# Substitutions in an antibody Fv modelled against ribonuclease VapC22

The starting design was an antibody Fv that sat against the bacterial ribonuclease VapC22 using loops from both its heavy chain (HC) and light chain (LC). All structures here were modelled, so every effect on binding is a prediction, not a measurement.

Target sequence: MKLLLDTHTLLWLVEGDAKLTERAADVVADSEAELFLSPASCWELGIKVGLGKIQLQEPLVDYLHDAVRLYELTVLPIGFAHVARVATLPHHHKDPFDRLLVAQALENGLTLLSGDKQLDAYGVARIW

Starting Fv: VH: EVQLVESGAEVKKPGSSVKVSCKASGDTFSKYAISWVRQAPGQGLEWMGGILPFSGTANYAQKFQGRVTITADESTSTAYMELSSLRSEDTAVYYCARPPDNSESPILAAFKLDVWGQGTTVTVSS VL: QSALTQPASVSGSLGQSVTISCTGSSSDKLGLKYVSWYQQHPGKAPNLMIYDDTRASGVSNRFSGSKSGNTASLTISGLQAEDEADYYCSSPAVEPRIVFGGGTKLTVL

Numbering is sequential along each chain and follows no antibody scheme. Binder residues carry an HC or LC label.

In CDR-H2, HC Leu52 and Phe54 lay along target Gln55 to Gln57. CDR-H3 set HC Pro106, Ile107, Leu108 and Phe111 against a patch including target Val14, Glu58, Tyr63, Asp66 and Leu70. CDR-L1 hydrogen-bonded to the backbone around target Ala29 and Ser31 and reached across to Glu72, while CDR-L3 touched target Val14, Glu15, Ala25 and Ala29.

## Round 1: LC lysine 29 to arginine, LC proline 96 to asparagine

LC Lys29 rested against target Ala29, Ser31 and Leu35 and hydrogen-bonded to the Ala29 and Ala33 backbone. LC Pro96 had no steady contact. With both replaced, computed binding went up, and this variant became the current lead.

The arginine added hydrogen bonds to the backbone of target Val28 and Asp30, packing against Tyr71 and a salt bridge with Glu72. The asparagine found no lasting partner. Arginine's broad, donor-rich guanidinium group plausibly explains the gain, though neither substitution was tested alone.

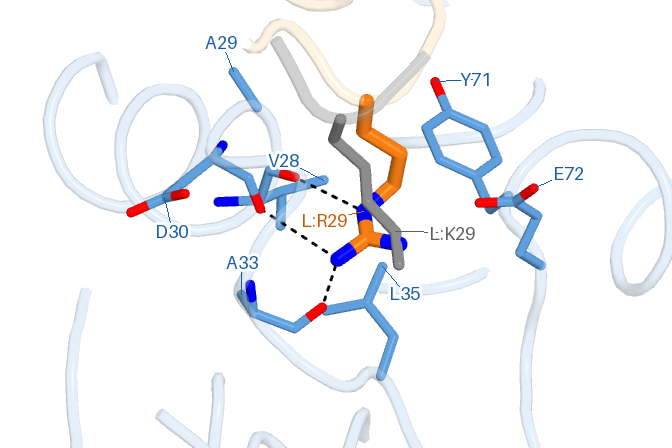
LC lysine 29 (gray) to arginine (orange), with target residues including Val28, Asp30, Ala33 and Glu72 in blue. In every panel, a dashed line is a polar contact in that particular model; only those that persist from model to model count as bonds in the text.

## Round 2: HC serine 55 to phenylalanine, LC serine 27 to threonine

HC Ser55 only grazed target Glu15, and LC Ser27 paired its backbone with that of target Ser31. The double substitution underperformed the current lead in silico and was dropped.

The phenylalanine packed against target Glu15 and Gln55, and the threonine kept the backbone pairing. These contacts do not explain the loss.

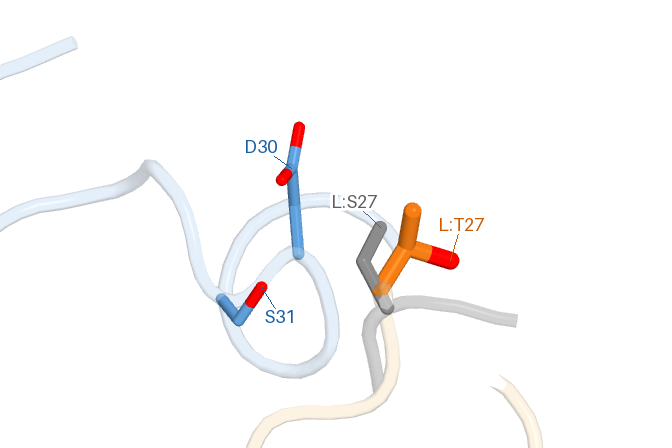
LC serine 27 to threonine, beside target Asp30 and Ser31.

## Round 3: HC threonine 57 to isoleucine, HC proline 106 to leucine

In the current lead, HC Thr57 touched target Asp17, and HC Pro106 lay against target Gln57 and Glu58. Predicted affinity decreased sharply when both were changed, so neither substitution was kept.

Neither new residue held a steady contact. Nearby, HC Ser105 lost its hydrogen bond to target Asp66, and HC Ile107 left target Val14. Removing proline's backbone constraint may have reshaped CDR-H3, but the isoleucine could also have contributed.

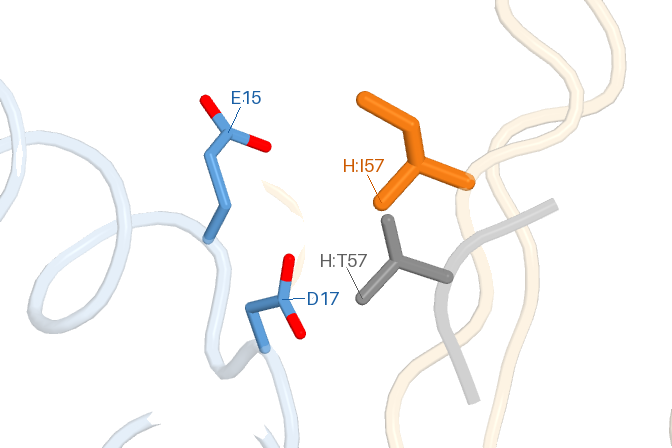
HC threonine 57 to isoleucine, with target Glu15 and Asp17.

## Round 4: HC glutamate 104 to proline, LC leucine 30 to alanine

HC Glu104 made only glancing contact with target Glu58, whereas LC Leu30 nestled against target Leu70 and Tyr71. The two substitutions gave a predicted loss and were set aside.

The proline had no steady contact, and the alanine merely brushed target Ala29. The Fv also shifted, losing the backbone pairing between LC Ser27 and target Ser31. Trimming leucine to a methyl group may have removed hydrophobic support for CDR-L1.

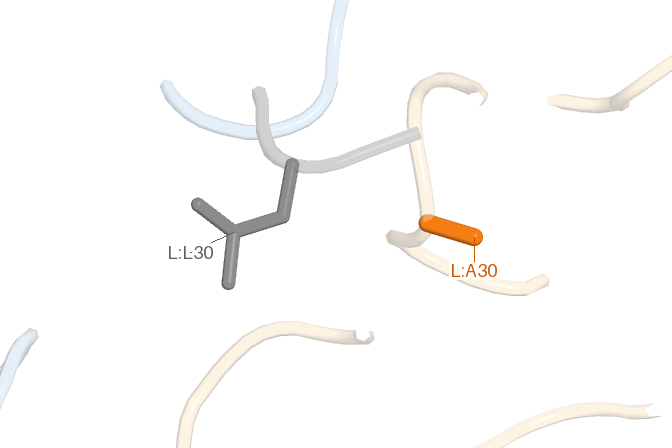
LC leucine 30 to alanine, with the earlier binder overlaid on the new pose.

## Round 5: HC glutamate 104 to proline

This time HC Glu104, at the fringe of target Glu58, was replaced alone. Computed binding stayed about level, and the current lead was retained.

The proline again made no steady contact, and the other contacts held. Its neutrality here points to the LC Leu30 substitution as the likely cause of the previous loss.

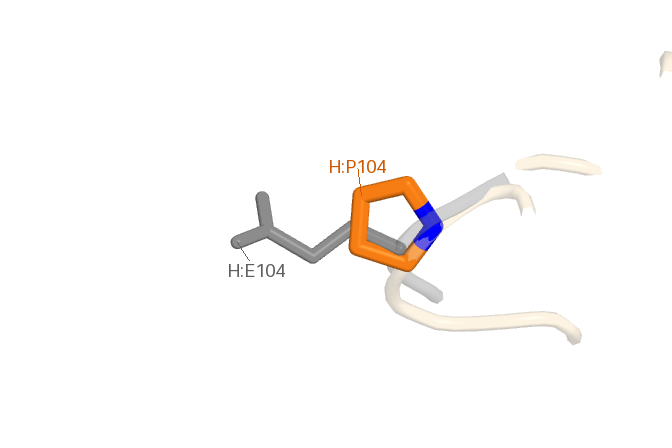
HC glutamate 104 to proline, with no target residue near enough to draw.

## Round 6: HC phenylalanine 111 to tyrosine

HC Phe111 leaned on target Leu70. Adding a hydroxyl to its ring left predicted affinity essentially unchanged, and the substitution was not adopted.

Tyrosine packed against the same leucine without gaining a hydrogen bond to the target, suggesting that the shared ring did the work.

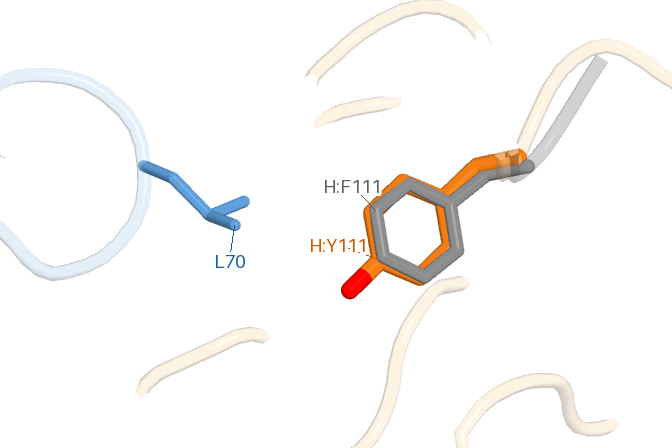
HC phenylalanine 111 to tyrosine, next to target Leu70.

## Round 7: HC leucine 52 to isoleucine, HC phenylalanine 54 to leucine

HC Leu52 touched target Gln57, while HC Phe54 spanned target Gln55, Leu56 and Gln57. The pair of substitutions was predicted to improve binding, and both entered the current lead.

The isoleucine kept target Gln57 and also reached Glu15, while the new leucine contacted only Gln55. These aliphatic side chains may have fitted the target's loops more comfortably, although their separate contributions are unknown.

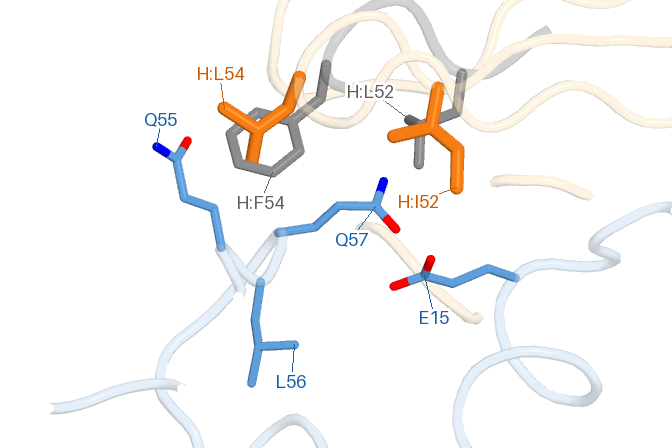
HC leucine 52 to isoleucine and phenylalanine 54 to leucine, with target Glu15, Gln55, Leu56 and Gln57.

## Round 8: LC arginine 29 to leucine, LC lysine 33 to isoleucine

LC Arg29 hydrogen-bonded to the target backbone at sites including Val28, Asp30 and Ala33. LC Lys33 bonded to the target Arg69 backbone, lay against Leu70 and formed a salt bridge with Glu72. Replacing both sent computed binding down steeply, and the variant was discarded.

The leucine had no steady contact, and the isoleucine simply rested against target Glu72. The pairing of LC Ser27 with target Ser31 also disappeared. Hydrocarbon side chains can neither donate hydrogen bonds nor balance an acidic residue, which probably accounts for the loss.

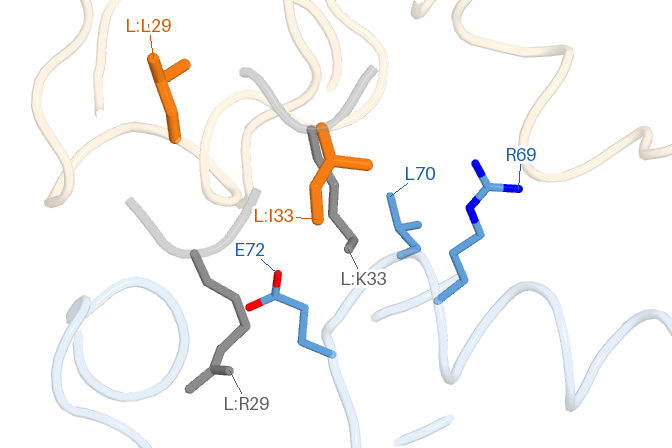
LC arginine 29 to leucine and lysine 33 to isoleucine near target Arg69, Leu70 and Glu72, with the earlier binder overlaid on the new pose.

## Round 9: HC leucine 54 to serine, HC isoleucine 107 to tyrosine

HC Leu54 contacted target Gln55, and HC Ile107 sat among target Val14, Glu58 and Tyr63. Together the substitutions were predicted to impair binding, so the current lead stood.

The serine hydrogen-bonded to target Gln57. The tyrosine kept isoleucine's partners, added target Glu15 and Gln57, and bonded to the Gln57 backbone, while HC Lys31 lost its own bond to that residue. Crowding or the cost of burying polar groups may have outweighed the new contacts.

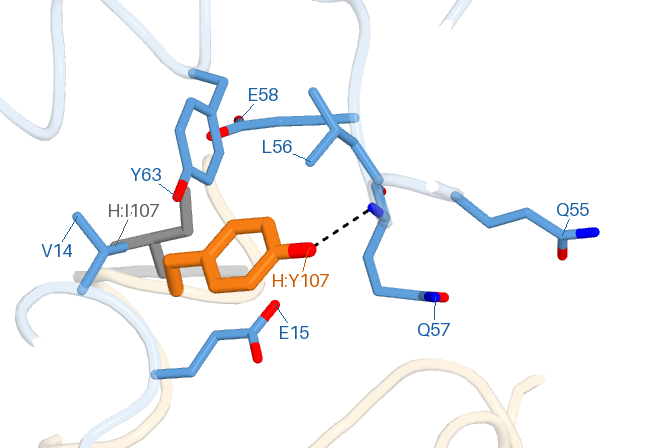
HC isoleucine 107 to tyrosine, among target residues including Val14, Gln57, Glu58 and Tyr63.

## Round 10: LC serine 26 to arginine

LC Ser26 scarcely reached target Ser31 in the current lead. The arginine variant performed about equally in silico and was not carried forward.

It hydrogen-bonded to target Ser31 through its backbone, so the long charged side chain apparently added little.

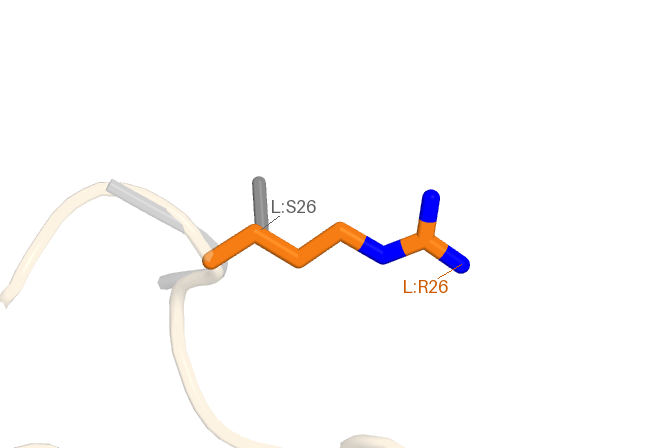
LC serine 26 to arginine, with no target residue within drawing range.

## Round 11: LC serine 27 to leucine

LC Ser27 held target Ser31 backbone to backbone. Leucine made no appreciable difference to predicted affinity, and serine stayed.

The pairing survived, as might be expected of a main-chain interaction. LC Arg29 lost a hydrogen bond to the target Tyr71 backbone, seemingly at little cost.

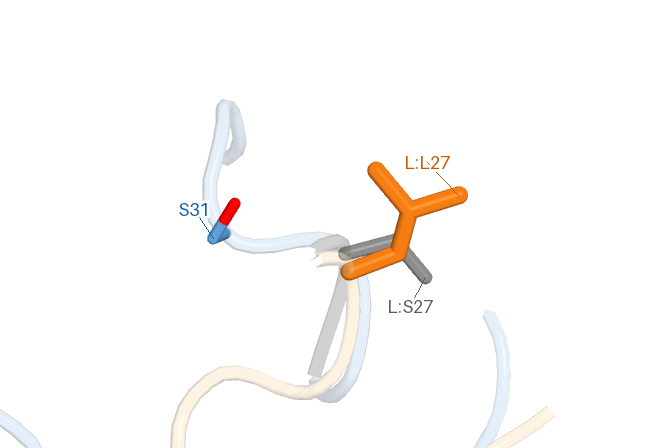
LC serine 27 to leucine, beside target Ser31.

## Round 12: HC proline 106 to leucine, LC aspartate 28 to asparagine

HC Pro106 packed against target Gln57 and Glu58, while LC Asp28 skimmed target Ala29 and Ser31. Changing both produced a large predicted loss, and the current lead was kept.

The asparagine made the same faint contacts as aspartate, but the leucine lost proline's packing, and LC Arg97 lost its bond to the target Val14 backbone. Taken with round 3, this made the proline substitution the main suspect, though it was never isolated.

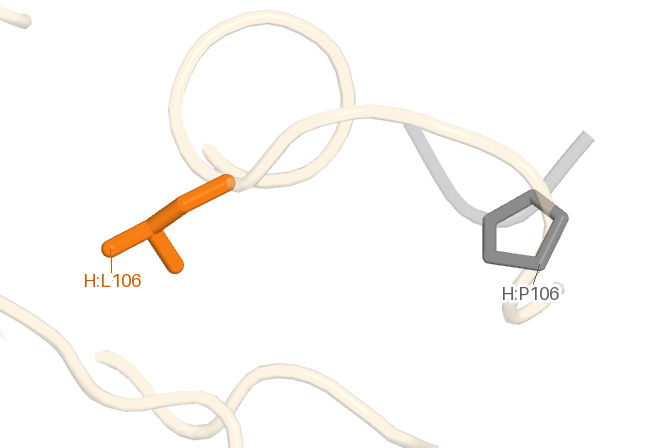
HC proline 106 to leucine, with the earlier binder superimposed on the new pose.

## Round 13: LC aspartate 28 to threonine, LC lysine 33 to tryptophan

LC Asp28 lightly touched target Ala29 and Ser31, and LC Lys33 engaged target Arg69, Leu70 and Glu72. This variant underperformed by a wide margin in silico and was rejected.

The threonine only grazed target Ala29. The tryptophan lay against target Tyr71 without lysine's salt bridge or hydrogen bond, and LC Arg29 lost part of its network. As in round 8, losing the charge at LC position 33 is a plausible cause, perhaps compounded here by bulk.

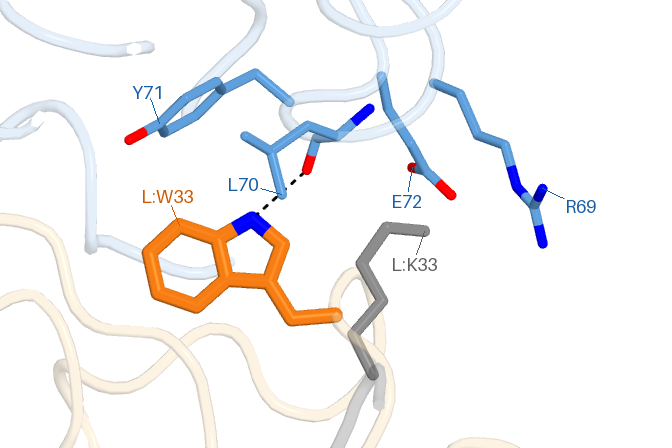
LC lysine 33 to tryptophan, with target Arg69, Leu70, Tyr71 and Glu72.

## Round 14: LC glutamate 95 to methionine

LC Glu95 touched target Ala25 and sat close to the like charges of target Glu22 and Asp26. With methionine there, predicted affinity increased, and the variant became the current lead.

The methionine settled among target Leu13, Gly16, Asp17, Leu20 and Ala25, and its backbone hydrogen-bonded to Tyr71. LC Asn96 took over from LC Arg97 in bonding to the target Val14 backbone. The substitution probably both relieved charge repulsion and filled a partly hydrophobic site.

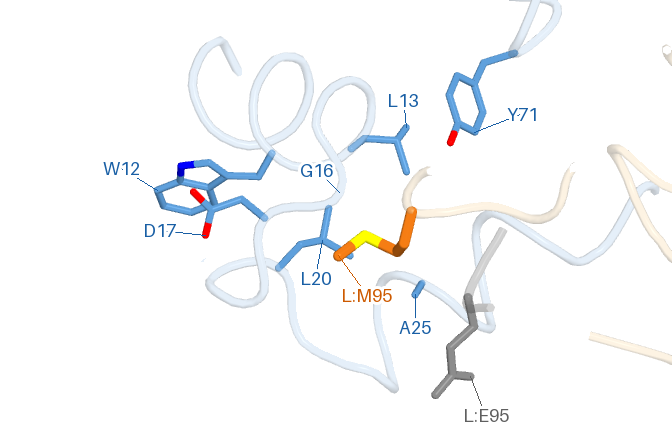
LC glutamate 95 to methionine near target Leu13, Leu20, Ala25 and Tyr71, with the earlier binder overlaid on the new pose.

## The resulting design

The best design combined LC lysine 29 to arginine, LC glutamate 95 to methionine, LC proline 96 to asparagine, HC leucine 52 to isoleucine and HC phenylalanine 54 to leucine. It far outperformed the starting Fv in silico, and its interface was predicted with confidence.

Final Fv: VH: EVQLVESGAEVKKPGSSVKVSCKASGDTFSKYAISWVRQAPGQGLEWMGGIIPLSGTANYAQKFQGRVTITADESTSTAYMELSSLRSEDTAVYYCARPPDNSESPILAAFKLDVWGQGTTVTVSS VL: QSALTQPASVSGSLGQSVTISCTGSSSDRLGLKYVSWYQQHPGKAPNLMIYDDTRASGVSNRFSGSKSGNTASLTISGLQAEDEADYYCSSPAVMNRIVFGGGTKLTVL

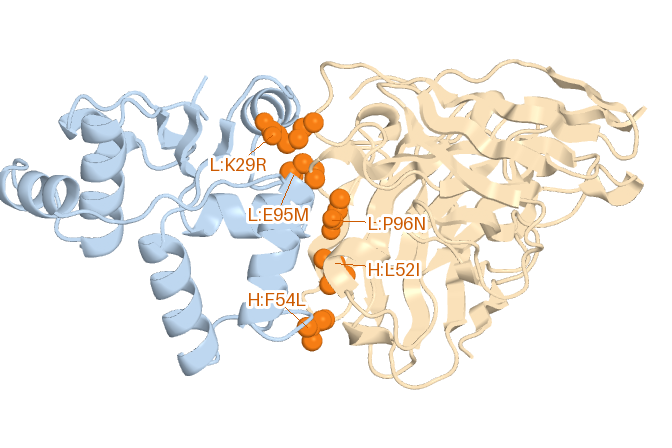
The whole final complex, with the target pale blue, the binder pale orange and the substituted side chains as orange spheres.

## What VapC22 wants from a binder

On the light chain, the predictions favored positively charged hydrogen-bond donors, LC Arg29 and Lys33, facing the target's backbone and Glu72. They also favored a sizeable hydrophobic residue at LC 30 against target Leu70 and Tyr71, and an uncharged, flexible methionine at LC 95 toward target Leu13 and Leu20. The methionine was the only predicted gain traced to a single substitution.

On the heavy chain, they favored the aliphatic pair HC Ile52 and Leu54 along target Gln55 to Gln57, with HC Pro106 and Ile107 left in place and either phenylalanine or tyrosine at HC 111. Single substitutions at HC 104, LC 26 and LC 27 offered no predicted benefit.

The models argued against an acidic residue near target Glu22 and Asp26 and, on the evidence of paired substitutions, against shrinking LC Leu30, making the basic CDR-L1 contacts hydrophobic or putting leucine at HC 106. Extra contacts were not enough, since variants with new aromatics at HC 55 or HC 107 touched more of the target there yet lost predicted affinity.